# Binding a charged helical face of a CDGSH domain protein

A surface that mixes charged and nonpolar side chains poses an awkward problem: a binder must cover the greasy parts without stripping water from charges it cannot pair. The site here, on a Streptomyces iron-binding zinc finger CDGSH type domain-containing protein, is of this kind, with acids and arginines on helices beside small hydrophobic residues.

The target sequence: MDGERSKPYVGAMVTIHYEAERCLRAGECVRALPQVFDPDRQPWIQPDGAPADVVAEIVRRCTSGALRYRMANGQTETPVRPTAVARTDSGQILVRGDLVVETAAGPRRETRATLCGCGTSANAPYCDGSGPCGGRTAPGGTGLAVGTAQPC

The starting minibinder, 85 residues long: SEIERFLRENGWRELPRSGNNGPIFMRKFKRGVLFVIIKGEDHALISESVFDKGKKKPRYIPILEVRSVEEFKREIRKRMERLSQ

Predicted structure:
Amino acid sequence: MDGERSKPYVGAMVTIHYEAERCLRAGECVRALPQVFDPDRQPWIQPDGAPADVVAEIVRRCTSGALRYRMANGQTETPVRPTAVARTDSGQILVRGDLVVETAAGPRRETRATLCGCGTSANAPYCDGSGPCGGRTAPGGTGLAVGTAQPC
Amino acid sequence: SEIERFLRENGWRELPRSGNNGPIFMRKFKRGVLFVIIKGEDHALISESVFDKGKKKPRYIPILEVRSVEEFKREIRKRMERLSQ
Repeated sequence: MDGERSKPYVGAMVTIHYEAERCLRAGECVRALPQVFDPDRQPWIQPDGAPADVVAEIVRRCTSGALRYRMANGQTETPVRPTAVARTDSGQILVRGDLVVETAAGPRRETRATLCGCGTSANAPYCDGSGPCGGRTAPGGTGLAVGTAQPC
Repeated sequence: SEIERFLRENGWRELPRSGNNGPIFMRKFKRGVLFVIIKGEDHALISESVFDKGKKKPRYIPILEVRSVEEFKREIRKRMERLSQ
């Protein structure tokens, strides 16, 4: 259902789903596990490059929710409880929990999402990195785009 | 933490990370690979991959959760010894 907006990268023990429109180029995945996430390869995601449980941990660190996983036994991410909501310094809304996010294409089930806080996203309600809430800061500072090699 | 110190003293490599994410350590052995995901001062997950003779892909062992330094040291040493054969 919601996986139709994402591209699956199938491994023996875990499948990683990647939704490029939600990737904010944070770069955690590429830095932590370059053998799995390498923007210079085709396919750039190769789930068999590390143990599935380690892959799952790195995927859970993707705050935008652009990366999701399904283990070979059918297990997916367990939502955190209680649901957590935070606002970044730039105004994005970070949400973790058992969520239903209403979109123009209908409701979507999520476990992690970064939502637009300023109203300028072209992928509302999700943050797309545009406008004041997108987390763009001065070059060389901290932010969503710092030091990443994630493909788009 | 004492778990992190143990790992650094025993030649484990810390994976690159950013922000407030917890450390992940890895070390390769003759017969496999271990990862340790730090969840807290006394809390970690141990991921074990085993290289079986004649197999191109590793066999993955179900992840083990440990909740004390003593448990961690016992379990990690056992696995390091087994994988170092």

Nothing here is measured in a lab; every structure and outcome is a computed prediction. Each variant is made from, and compared with, the best design so far, called the template. Substitutions are always in the binder.

## The polar edges and the second strand

With N21Y and I63S, the binder's predicted hold on the target tightens greatly. Binder position 21 gives up a hydrogen bond to target E28 but still lies against target R61, now with an aromatic ring. At binder position 63, serine adds a hydrogen bond to target D53, which isoleucine could only touch. Binder I37 and L45 also gain contacts with target V54 and D53, respectively. Either substitution could be responsible, and both enter the template.

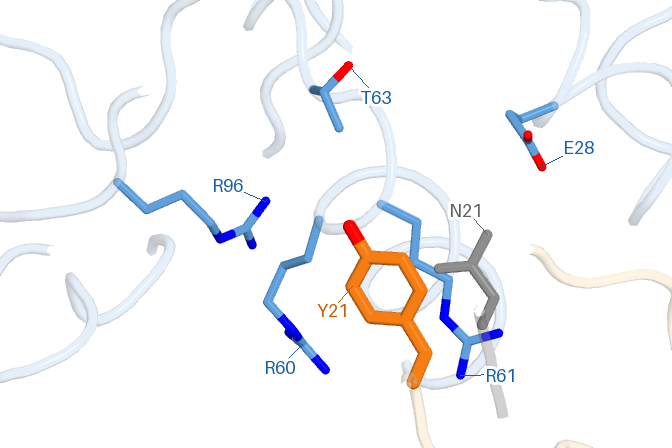
N21Y, with the old side chain gray, the new one orange, and target residues including E28 and R61 blue. Here and below, any dashes link polar atoms that lie close in one sampled model; a bond that most other predictions lack is treated as absent in the text.

The predicted binding outcome for F35V with K57I is a loss. Binder F35 covers target P51 and V54, whereas valine only grazes the surface. Binder position 57 loses its salt bridge to target D48, and the binder docks differently, with I57 against target A84, V85, A86, L94 and R96. The two effects cannot be separated.

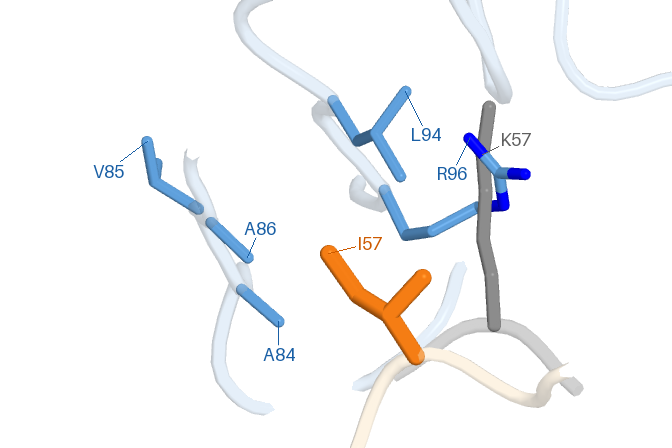
K57I near target A84, V85, A86, L94 and R96, with the old binder superposed on the new pose.

The modelled grip of the Y21D and S63N variant loosens sharply. No reliable pose emerges, so there are no new contacts to read. Removing the ring from target R61, altering the hydrogen-bond partner of target D53, or both may be to blame.

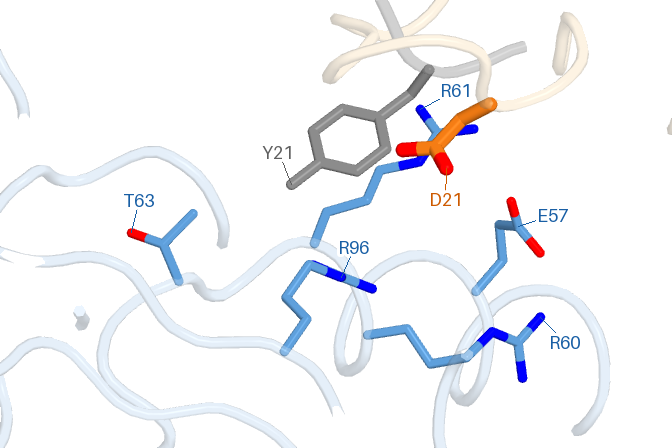
Y21D with target E57, R60 and R61.

With I37M, the predicted hold loosens. Isoleucine, on the binder's second strand, rests on target V54 and E57. Methionine keeps both and reaches target D53, which binder L45 no longer touches. A compact, branched side chain may fit here better than a long, flexible one.

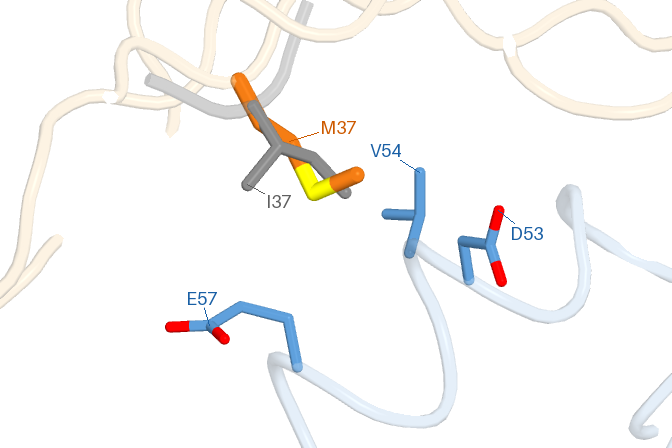
I37M with target D53, V54 and E57.

For L15F with E48N, the computed outcome is a large loss. In the template, binder L15 only brushes target A32 and L33 from a loop, and binder E48 hardly reaches target P51 from the third strand. The variant cannot be placed with confidence, and such faint contacts do not explain why.

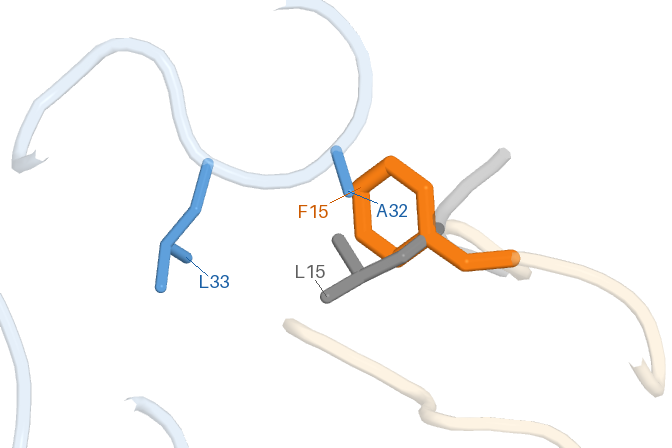
L15F near target A32 and L33, with the variant superposed on the template's pose.

The expected grip of the I37R variant is far looser, and its pose is uncertain. Arginine might seem a natural partner for target E57, but this position also covers target V54, where a long, charged side chain is probably hard to accommodate.

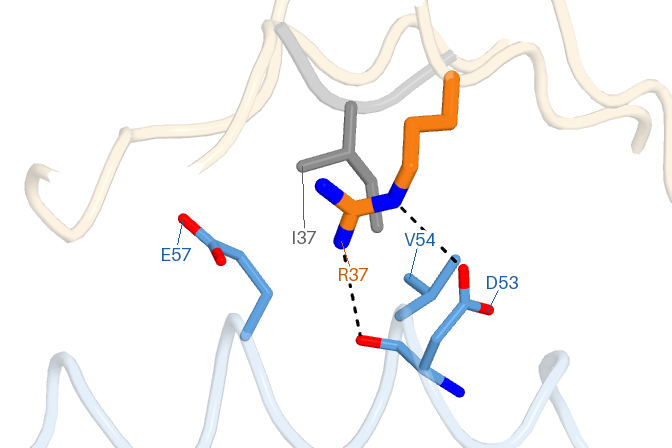
I37R with target D53, V54 and E57.

With Y21I and K57R, the modelled hold loosens. Isoleucine still meets target R61, and arginine preserves the salt bridge to target D48. Binder P16 gains target A32 while binder L45 leaves D53. A flat ring may suit the target's arginine better than a branched hydrocarbon does, though the second substitution clouds that reading.

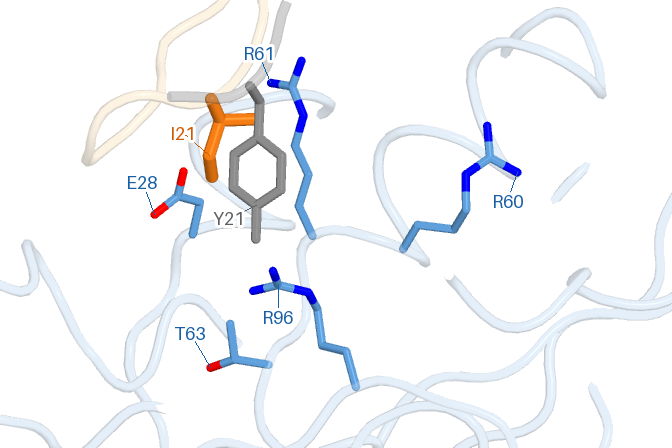
Y21I with target E28, R60 and R61.

The predicted outcome for F35H is a loss. Histidine sits on target P51 and V54 as phenylalanine does, but binder L45 and S47 lose touch with target D53 and P51, respectively. The smaller, more polar ring is presumably a poorer cover for this nonpolar patch.

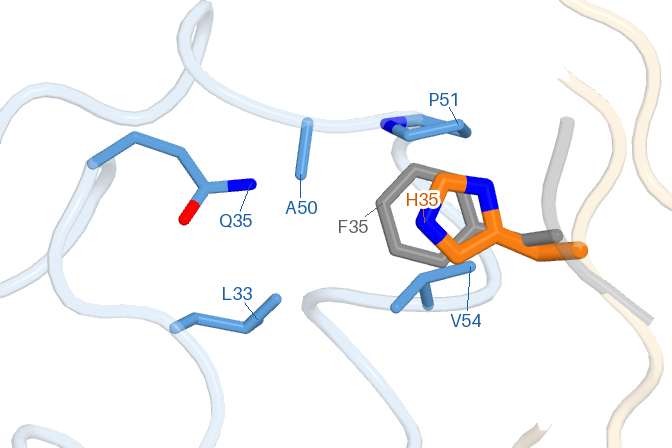
F35H with target L33, P51 and V54.

## The third strand and the flanking loops

The computed grip of the S18R and E48Q variant neither tightens nor loosens appreciably. At binder loop position 18, a hydrogen bond to target E28 becomes a salt bridge, but the new charge lies near target R31, perhaps cancelling the benefit. Binder position 48 remains at the fringe of target P51. Binder L45 again leaves D53, so that contact alone seems a poor explanation for the earlier losses.

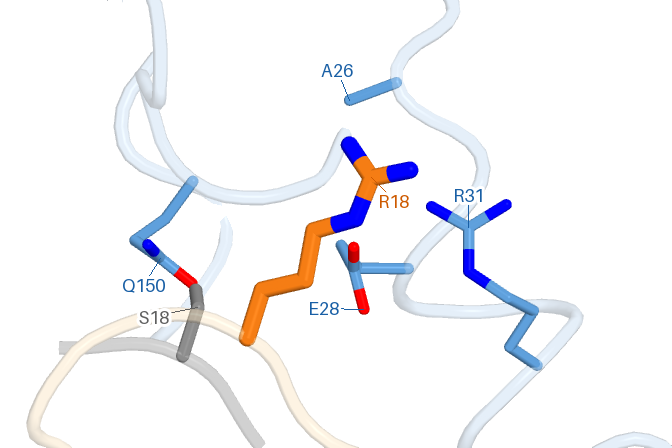
S18R with target A26, E28, R31 and Q150.

With S49M, the predicted hold tightens. Serine on the third strand scarcely reaches target P51, whereas methionine lies across the target loop of G49, A50 and P51. Its length probably lets it bury nonpolar surface that serine leaves open. M49 joins the template.

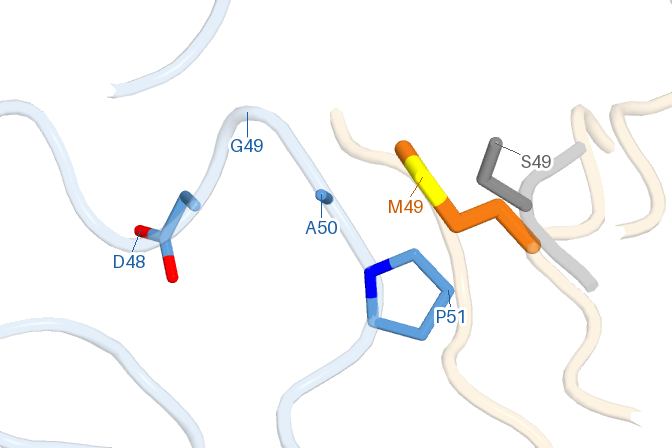
S49M with target D48, G49, A50 and P51.

For S18R alone, the computed outcome against this new template is a wash. The backbone hydrogen bond to target E28 persists, and the arginine now leans on target R31. Added packing may be offset by repulsion between the positive charges. The template keeps serine.

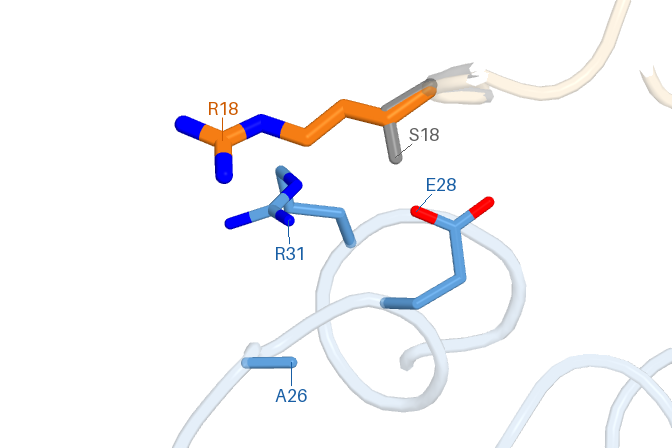
S18R with target A26, E28 and R31.

The modelled grip of the Y60K variant is about the same. From its loop, binder Y60 touches target M13, D48 and P51 and hydrogen-bonds to the D48 backbone. Lysine retains only M13, and the salt bridge from binder K39 to target E57 also goes. These contacts apparently matter less than their appearance suggests, although Y60 stays in the template.

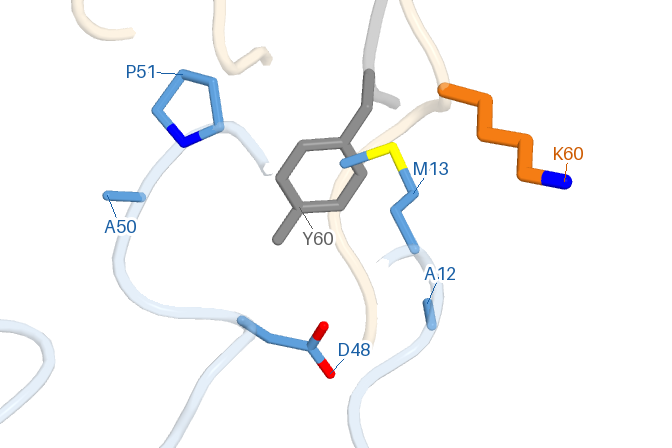
Y60K with target M13, D48 and P51.

## Along the target from P51 to R61

With I37Y, the predicted hold loosens greatly. Where isoleucine fits against target V54 and E57, tyrosine yields no trustworthy pose. Taken with methionine and arginine, this suggests that there is little room at binder position 37.

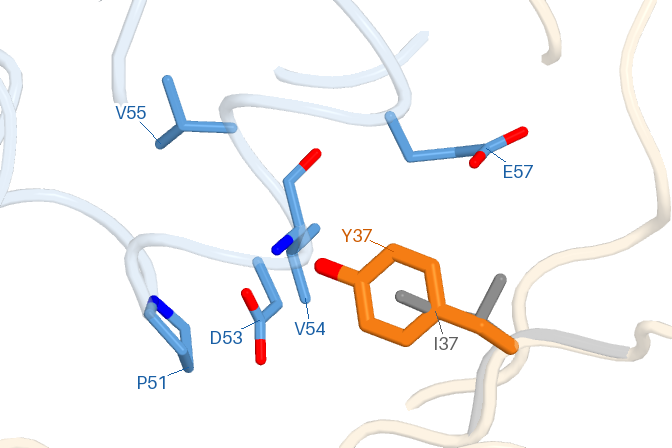
I37Y near target D53, V54 and E57, with the variant superposed on the template's pose.

The expected outcome for S47N is a large loss. This third-strand serine sits against target P51, and asparagine extends to V54 as well. Binder Y60 gains target A50, and K39 loses its salt bridge, a loss that Y60K tolerates. The likelier cost is a larger, polar amide pressed onto a nonpolar patch.

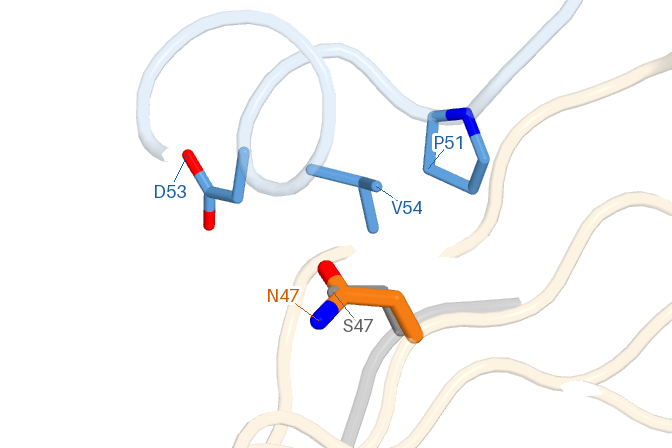
S47N with target P51, D53 and V54.

The predicted grip of the G22P variant tightens. Proline keeps this loop position's backbone hydrogen bond to target R61 and adds packing against target E57. Binder P16 gains its own backbone hydrogen bond to R61, while binder I24 leaves R61 and the K39 salt bridge breaks. The ring may both fill space and stiffen the loop in a useful shape. P22 is carried forward.

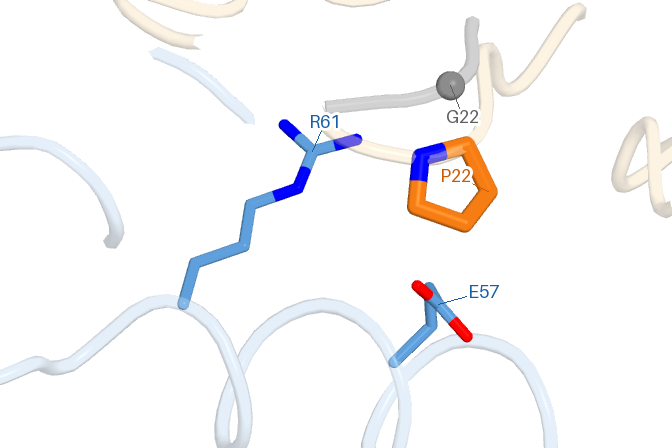
G22P with target E57 and R61.

With F35P, the modelled hold loosens sharply. Proline still touches target P51 and V54, but binder P16, I37 and S47 lose their respective contacts with target R31, V54 and P51, and S47 hydrogen-bonds to target D53 instead. Proline lacks both the broad aromatic face and the backbone NH used in strand pairing, so it may also distort the sheet.

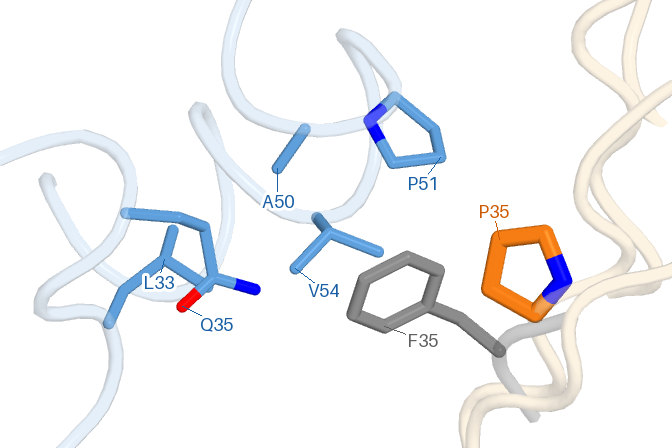
F35P with target L33, P51 and V54.

## What this surface asks of a binder

The best design carries N21Y, G22P, S49M and I63S. It has a confidently modelled interface and is predicted to bind far better than the start.

Its sequence: SEIERFLRENGWRELPRSGNYPPIFMRKFKRGVLFVIIKGEDHALISEMVFDKGKKKPRYIPSLEVRSVEEFKREIRKRMERLSQ

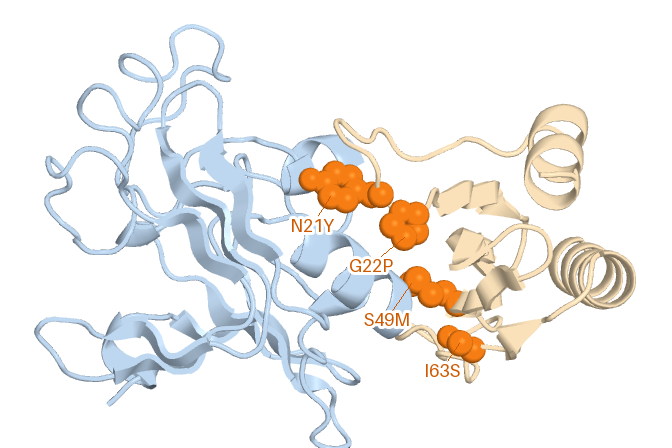
The whole final complex, with the target pale blue, the binder pale orange, and side chains that differ from the start as orange spheres.

The predictions favor a closely fitted, largely nonpolar cover for target P51 and V54. On the binder, that means a hydrophobic aromatic ring at 35, a compact branched side chain at 37, a small residue at 47, and methionine at 49 reaching over the target loop. At the edges, they favor proline at 22, along with tyrosine at 21 against target R61 and serine at 63 bonded to target D53, though those last two are supported only as a pair.

They disfavor long or bulky residues at binder position 37, a polar ring or proline at 35, and an amide at 47. Positive charge at 18 or 60 brings no predicted benefit, and the salt bridge from binder K39 appears dispensable. For all the charge on this face, the predictions reward fit more than added ion pairs.